The target is an archaeal DUF488 domain-containing protein: MQTSNFARSGSHPRAVAISRTRPRGWTGRIYEPLAPPWRLLAEALSGEIDEEEYIRRYRAEVLSKLDPAAVYADLGEDAVLLCWENSGAFCHRRLVAEWFEEALGILVLEVDVVGSADPKQTRLLGFLFQPPKEVK

The starting design is an 84-residue minibinder: QERTISAEKFYEFLAFILRFFEKAKDEKTIAYIKERILKMLSAKGSYKKVLEVFKEFADYADENHISLDEDDYEEFKKIMKSLQ

Modelled complex:
């Protein structure tokens, strides 16, 4: 399982959108249970809550209500989870990756900038070039 | 925040809310939106009241699995950031 954005991996055969919105003409899989609520997005974008509060709210309102083993089985081990943000920018896809790692002991890496879908290459590059923890 | 919203910005907000829910295309959702627009007209000129009514619409959108395309989402982000 990997994470990416629509720009790099939108045409990947195992792409799964976990965002509230998709590109025009999206025909790929959508996994709405992992999408941030509209209220949470509105509060973050209006500046009512900061990143730390957004993280707390997403974990409490989305992840805590889901069984990570069941979600992983539903998505499939080869899924590429997509949202809009560039690599290294803050996005809920990183919270999902951490959640799977903490609960299941699996490593969920960001797809590289070159757009390779090779899991072995992606894991190696992710290991070598791990981003800072607090990236916006 | 004790601040006012201009009439121009307020009408932009109402127009967006109507577009946000137009995608639902069911009588119940349309009736809900119309009722909330009337309450927003009474809130006119109050930033805090307008924002609270929009959060009610966000809760409704979540309950009804309402989605936006890319262009509508860019407008959503622009409007939300303008309330900062």
């Amino acid at each position: 399982m990997q994470t990416s954005n629509f720009a790099r991996s939108g045409s990947h055969p195992r792409a799964v959108a976990i965002s509230r919105t998709r590109p025009r003409g999206w025909t790929g899989r959508i996994y709405e249970p992992l999408a941030p609520p509209w209220r949470l997005l509105a509060e973050a974008l209006s500046g009512e809550i900061d990143e730390e509060e957004y993280i707390r709210r997403y974990r409490a309102e989305v992840l805590s209500k889901l069984d990570p083993a069941a979600v992983y089985a539903d998505l499939g081990e080869d899924a590429v989870l997509l949202c809009w943000e560039n690599s290294g920018a803050f996005c809920h896809r990183r919270l999902v990756a951490e959640w799977f790692e903490e609960a299941l002991g699996i490593l969920v890496l960001e797809v590289d900038v070159v757009g390779s879908a090779d899991p072995k290459q992606t894991r190696l590059l992710g290991f070598l070039f791990q981003p800072p923890k607090e990236v916006k | 925040q004790e601040r006012t919203i201009s009439a121009e910005k307020f009408y932009e907000f109402l127009a967006f809310i109507l577009r946000f829910f137009e995608k639902a295309k069911d009588e119940k959702t349309i009736a809900y939106i119309k009722e909330r627009i009337l309450k927003m007209l009474s809130a006119k000129g109050s930033y805090k009241k307008v924002l609270e009514v929009f959060k009610e619409f966000a809760d409704y959108a979540d309950e009804n699995h309402i989605s936006l395309d890319e262009d509508d989402y860019e407008e959503f982000k622009k409007i939300m950031k303008s309330l900062q």

The site has two parts. A target helix presents hydrophobic Trp38, Leu41, Ala42 and Leu45, bordered by Arg39 and Glu48, while a basic loop runs from Arg20 to Arg24. The binder lays its third and fourth helices against the target helix, and the acidic loop connecting them reaches toward the arginines. All structures and binding effects described here are computed predictions, not experimental measurements.

## Variant 1: T4I/F76W

Binder Thr4 lies away from the interface, while Phe76, in helix 4, rests against target Trp38, Leu41, Ala42 and Leu45. Predicted affinity increases, and this becomes the running best.

Trp76 touches only target Ala42 and Leu45, but binder Leu68 and Asp69 gain main-chain hydrogen bonds to target Arg22 and Arg24, as His65 and Glu70 of the binder lose their contacts. The larger ring may shift the binder so that the two loops pair better, though T4I could also contribute.

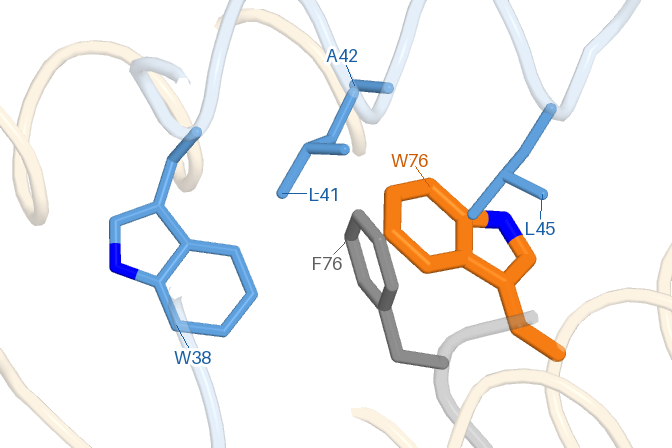
F76W, with the old side chain gray, the new one orange, and target Trp38, Leu41, Ala42 and Leu45 blue. Each close-up shows one of several predicted models, with close polar atoms joined by dashes; only those that persist from model to model count as bonds in the text.

## Variant 2: Y73F/K81R

In binder helix 4, Tyr73 lies against target Leu41 and Leu45, and Lys81 has no lasting contact. The calculation disfavors the pair.

Phe73 adds contacts with target Thr21 and Trp38, but the recently gained main-chain bonds between the loops disappear. That loss may outweigh the extra packing.

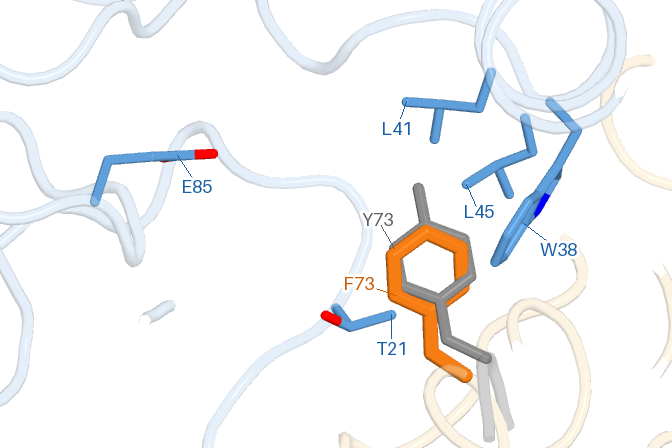
Y73F among target Thr21, Trp38, Leu41 and Leu45.

## Variant 3: K49Q/S67K

Binder Lys49 in helix 3 is off the interface, whereas loop residue Ser67 hydrogen-bonds to target Arg22 and Glu32. This variant is predicted to bind much more weakly.

It cannot be placed reliably on the target, so there are no new contacts to read. A long, positive lysine beside the target's arginines is the likelier cause.

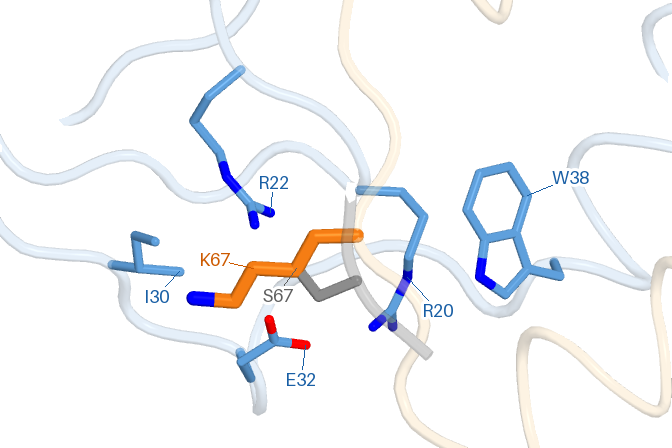
S67K laid onto the earlier pose, near target Arg20, Arg22 and Glu32.

## Variant 4: K55R/D69T

Binder Lys55, in helix 3, touches target Arg39 and Glu43 and forms a salt bridge with Glu48. Binder Asp69 pairs its charge with target Arg22 and its backbone with Arg24. Predicted affinity decreases sharply.

The binding geometry becomes uncertain. Threonine cannot keep the salt bridge, and arginine may fit poorly beside target Arg39; either could be responsible.

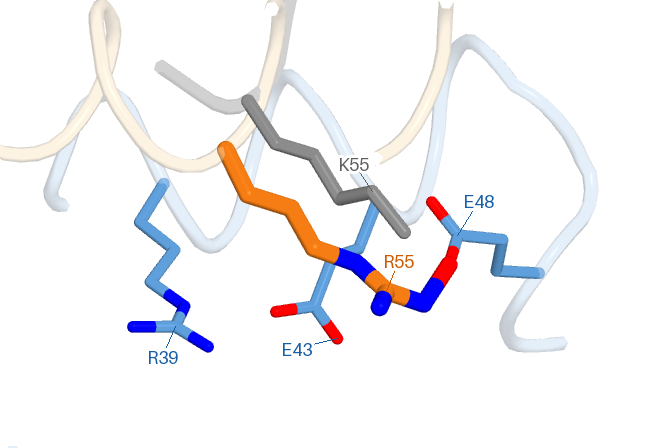
K55R beside target Arg39, Glu43 and Glu48.

## Variant 5: D59T/M80R

Asp59 in binder helix 3 forms a salt bridge with target Arg39, and Met80 in helix 4 touches target Ser46. Together the substitutions are expected to hurt considerably.

No dependable complex emerges. Removing an acid and adding a base plausibly works against binding to such an arginine-rich site.

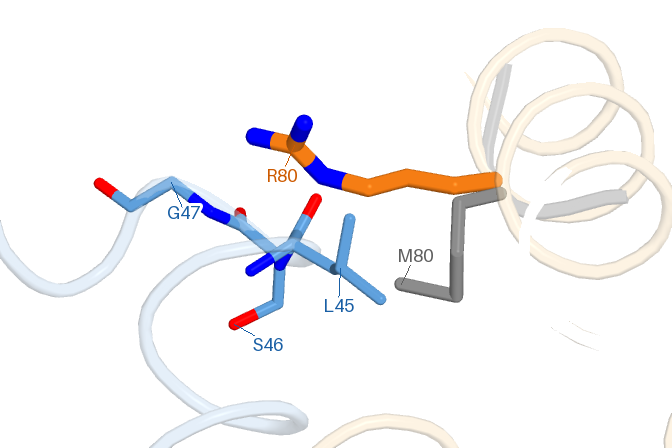
M80R laid onto the earlier pose, near target Leu45, Ser46 and Gly47.

## Variant 6: F20N/K55E

Binder Phe20 reaches from helix 1 to target Trp38, and binder Lys55 pairs with target Glu48 despite the like charge of nearby Arg39. The combination is predicted to be very harmful.

Its placement is unresolved. Glutamate might suit target Arg39 but would repel Glu48, while asparagine takes hydrophobic cover from Trp38 and may loosen the binder's core.

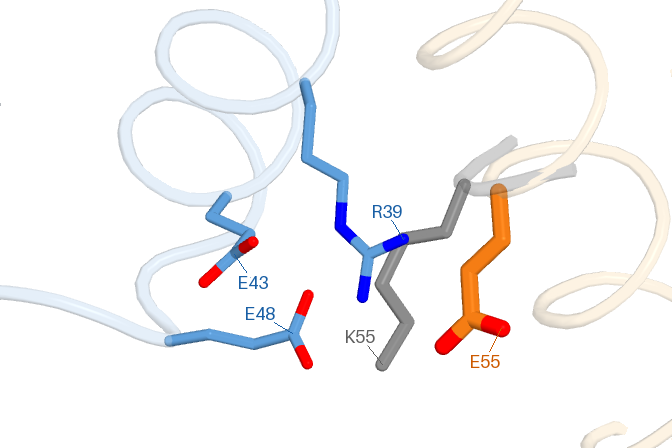
K55E laid onto the earlier pose, with target Arg39, Glu43 and Glu48.

## Variant 7: L41R/S46T/Y73F/K81R

The substitutions of variant 2 return, joined by changes at the binder's own Leu41 (helix 2) and Ser46 (a loop). Of the four old residues, only Tyr73 holds a contact, against target Leu41 and Leu45. The calculation favors this variant, and all four substitutions enter the running best.

Phe73 sits against target Thr21, Trp38 and Leu45, and binder His65 regains its hydrogen bond to target Glu32. This time the bonds between the loops survive. The difference from variant 2 lies in L41R/S46T, yet neither residue steadily touches the target, so their effect is presumably indirect.

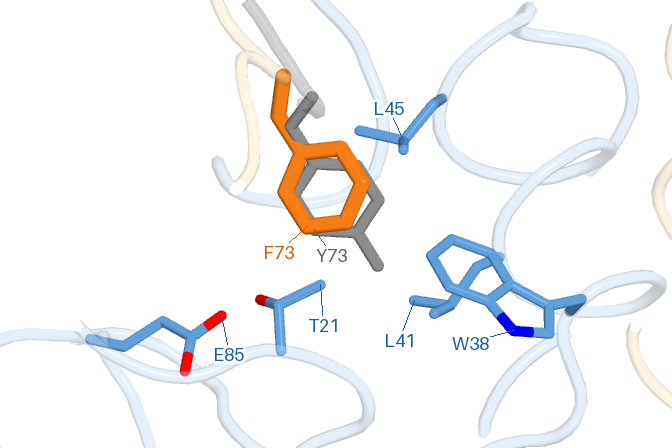
Y73F with target Thr21, Trp38, Leu41 and Leu45.

## Variant 8: F54I/E74F

Binder Phe54 in helix 3 only grazes target Ala42 and Ser46, and Glu74 in helix 4 has no regular partner on the target. The variant is predicted to bind more tightly and becomes the running best.

Ile54 now packs against target Ala42, while Phe74 stays out of contact. A compact, branched side chain may fit better opposite the small alanine, although the two substitutions are not tested separately.

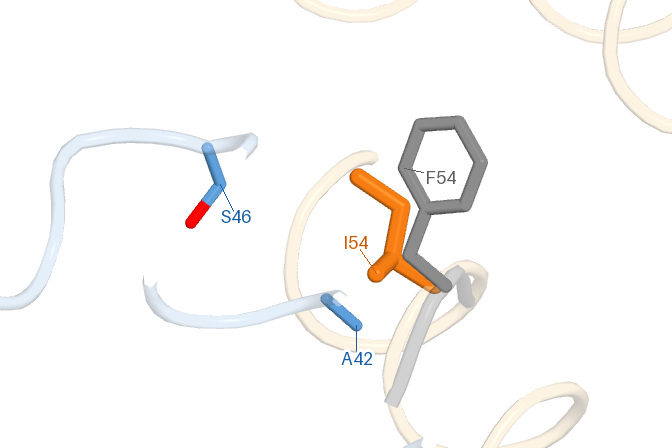
F54I facing target Ala42 and Ser46.

## Variant 9: K55D/W76Q

Binder Lys55 supplies the salt bridge to target Glu48, and Trp76 covers target Ala42 and Leu45. A large decrease in predicted affinity follows.

The model settles on no clear arrangement. Aspartate would put like charge near target Glu48, and polar glutamine is probably poor cover for the hydrophobic helix face.

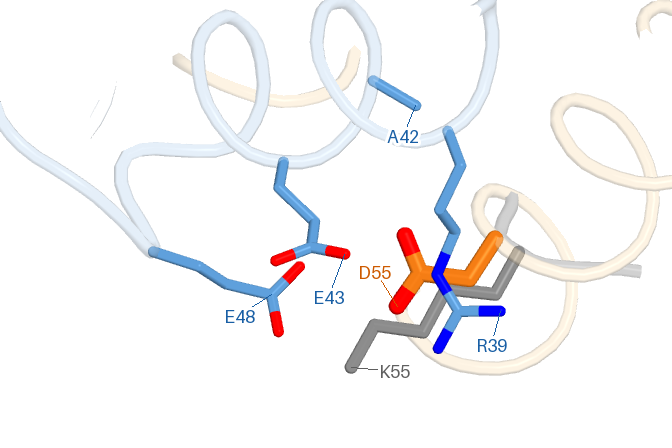
K55D laid onto the earlier pose, near target Arg39, Glu43 and Glu48.

## Variant 10: A58M/H65L/L68I/E70D

Binder Ala58 in helix 3 touches target Trp38, and His65 bonds to target Glu32. Further along the binder loop, Leu68 lies on target Thr21 and Trp38 and makes main-chain bonds with Arg20 and Arg22, while Glu70 engages the target's Arg22 backbone and Arg24 charge. The set is expected to hurt.

Met58 reaches target Ala42, but binder Ile54 loses that contact and Leu65 lets go of target Glu32. Ile68 and Asp70 keep their side-chain interactions without the main-chain bonds, suggesting that similar side chains do not guarantee the same loop shape.

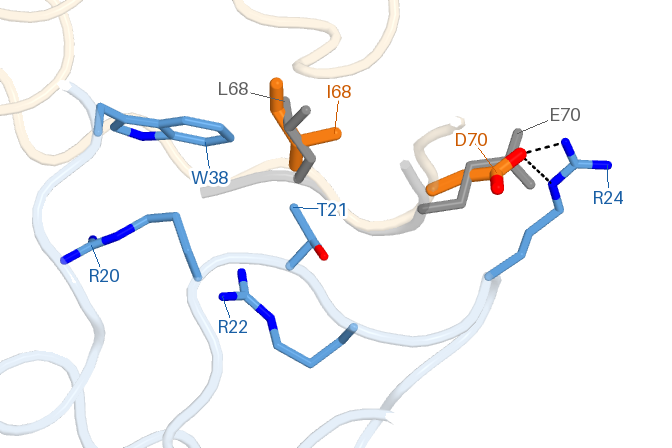
L68I and E70D beside target Arg20, Thr21, Arg22, Arg24 and Trp38.

## Variant 11: I66V/W76F

Binder Ile66 hydrogen-bonds through its backbone to target Trp38, and Trp76, over target Ala42 and Leu45, reverts to phenylalanine. The calculation strongly disfavors the result.

Val66 keeps its bond, and Phe76 touches target Trp38 and Leu45. However, binder Ile54 leaves target Ala42, and Leu68 loses target Thr21 and its main-chain bond to Arg22. This roughly mirrors variant 1 and supports a positioning role for tryptophan, though valine may share the blame.

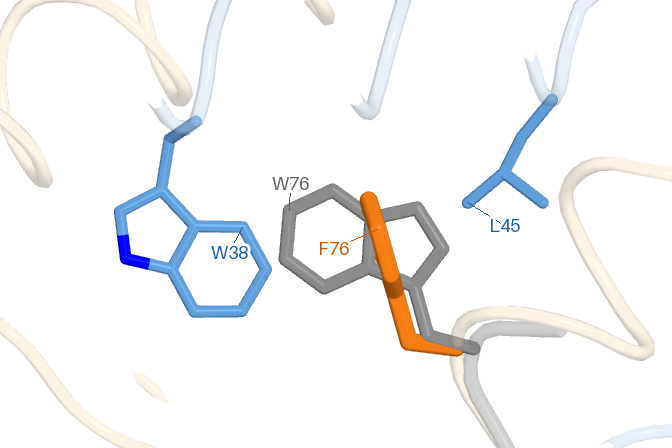
W76F near target Trp38 and Leu45, with the old binder laid onto the new pose.

## Variant 12: L14Y/I54M

Binder Leu14 in helix 1 is clear of the target, and Ile54 rests on target Ala42. Much weaker binding is predicted.

Met54 still reaches that alanine, but binder Leu68 loses target Thr21 and its main-chain bonds to Arg20 and Arg22. The longer methionine or bulkier tyrosine may disturb helix packing enough to displace the loop.

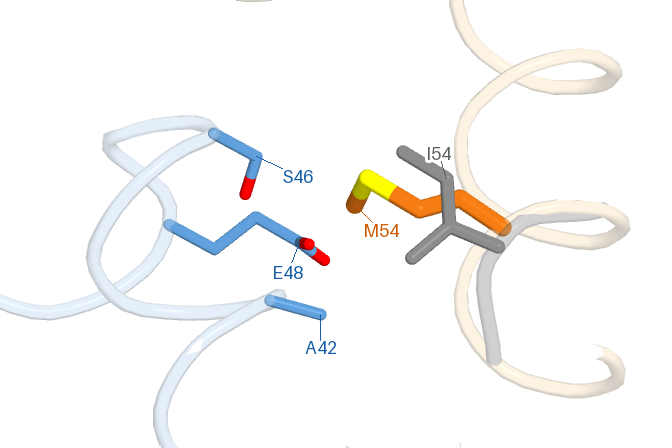
I54M near target Ala42, Ser46 and Glu48, with the old binder laid onto the new pose.

## Variant 13: F10L/S67K

Phe10 in binder helix 1 makes no lasting target contact, and Ser67 hydrogen-bonds to target Arg22. Predicted affinity decreases steeply.

As in variant 3, no trustworthy pose is found. The two variants share only S67K, which strengthens the inference that lysine is too long or too positive here.

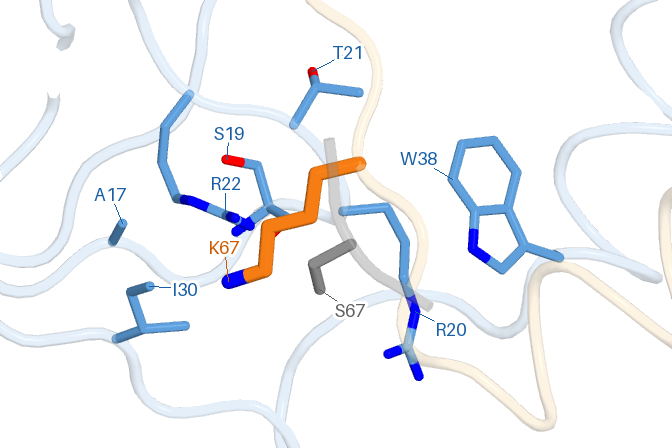
S67K laid onto the earlier pose, near target Arg20, Arg22, Ile30 and Trp38.

## Variant 14: H65D/L68M

Binder His65 bonds to target Glu32, while Leu68 spans the target's basic loop and Trp38. These substitutions are predicted to be strongly harmful.

Asp65 now faces the like charge of target Glu32. Met68 retains the packing but not the main-chain bonds, and binder Ser67, Asp69 and Glu70 lose side-chain links to the target arginines. Repulsion and a shifted loop probably both contribute.

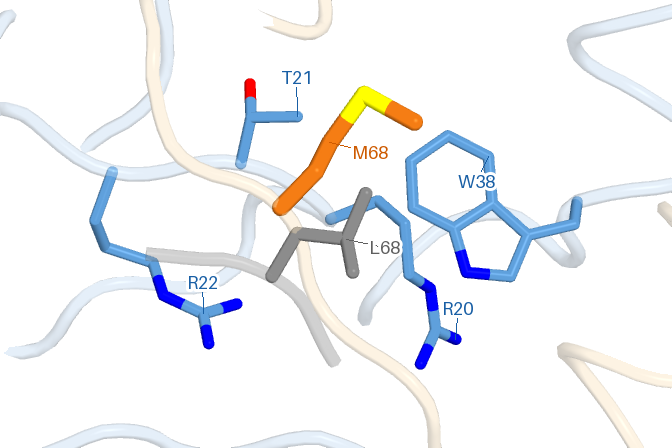
L68M against target Arg20, Thr21, Arg22 and Trp38.

## Variant 15: L51N/A61V/S67A/D71I

In binder helix 3, Leu51 touches target Glu48 and Ala61 touches target Trp38. In the binder loop, Ser67 hydrogen-bonds to target Arg22, and Asp71 to target Thr21 and Trp84. The variant is heavily disfavored by the calculation.

Its position on the target is undetermined. Alanine and isoleucine cannot make side-chain hydrogen bonds, and valine may crowd target Trp38, but no single cause can be picked out.

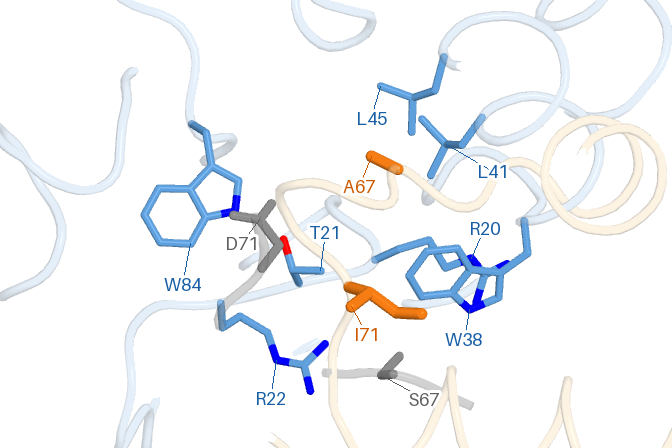
D71I and S67A laid onto the earlier pose, near target Thr21, Arg22 and Trp84.

## Variant 16: L51F/D59S/S67K/L68M

Binder Leu51, Asp59 and Ser67 contact target Glu48, Arg39 and Arg22, respectively, and Leu68 pairs with the target loop. Changing all four is expected to hurt greatly.

Again the complex is poorly defined. That fits the other variants carrying Lys67, and losing the salt bridge to target Arg39 may add to the cost.

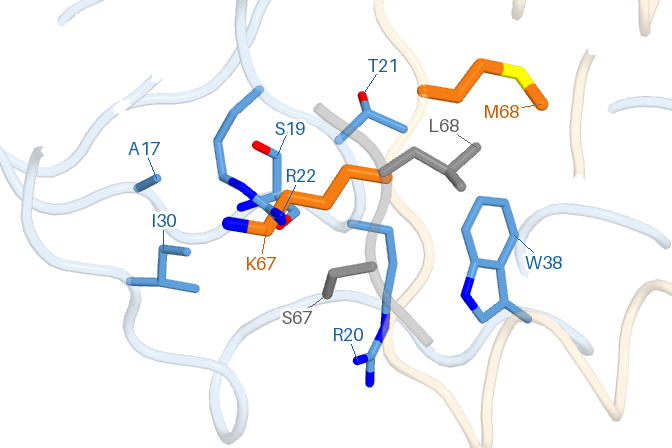
L68M and S67K laid onto the earlier pose, near target Arg20, Thr21, Arg22 and Trp38.

## Variant 17: I66M/L68A/D69E/F73Y

Binder Ile66, Leu68 and Phe73 all meet target Trp38, with Phe73 also touching target Thr21 and Leu45. Binder Asp69 holds target Arg22 and Arg24. The design is predicted to bind far more weakly.

Met66 keeps its backbone bond, but Ala68 no longer reaches target Trp38, and Glu69 merely brushes the basic loop. Tyr73 turns toward target Leu41 and Trp84 and hydrogen-bonds to Glu85. That new bond apparently cannot compensate for the lost packing and loop pairing.

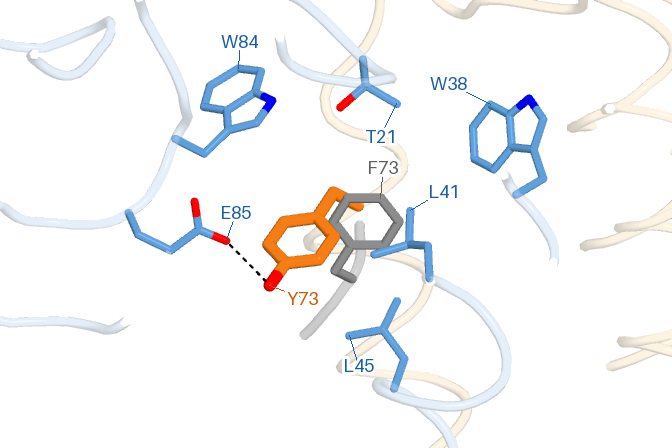
F73Y among target Thr21, Trp38, Leu41, Leu45, Trp84 and Glu85.

## The final design and what the target wants

The best design overall is variant 8, which carries T4I/L41R/S46T/F54I/Y73F/E74F/F76W/K81R. Its interface is modelled with confidence, and it is predicted to bind much more tightly than the start.

Its sequence is: QERIISAEKFYEFLAFILRFFEKAKDEKTIAYIKERILKMRSAKGTYKKVLEVIKEFADYADENHISLDEDDFFEWKKIMRSLQ

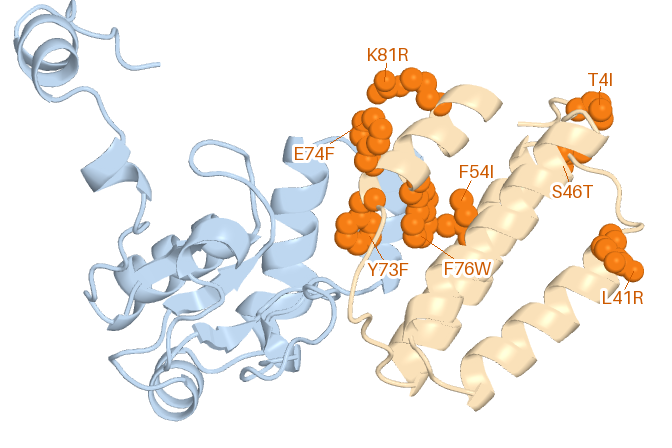
The final complex, with the target pale blue, the binder pale orange and the side chains that differ from the start as orange spheres.

The predictions favor a binder that surrounds target Trp38 with hydrophobic side chains: Phe20, Leu68 and Phe73, alongside small Ala58 and Ala61. Further along the target helix, they favor branched Ile54 and large, aromatic Trp76 over the target's Ala42 and Leu45 patch. Phe73 is favored only in company with L41R/S46T, so positions outside the interface deserve attention too.

At the rim, the favored pattern sets binder Lys55 against target Glu48, Asp59 against target Arg39 and His65 against target Glu32, with Asp62 bonding to the target backbone at Trp38 and Arg39. The binder loop does best with a small, polar Ser67 and acids at 69 to 71, and with residues 68 to 70 paired backbone to backbone with the target's basic loop.

Because substitutions always come in groups, these individual preferences remain inferences. The calculations argue against lysine at binder position 67, acids at 55 or 65, and polar residues at 20 or 76. Above all, they favor preserving the main-chain bonds between the loops, since every variant seen to lose them is predicted to bind more weakly, whatever contacts it gains elsewhere.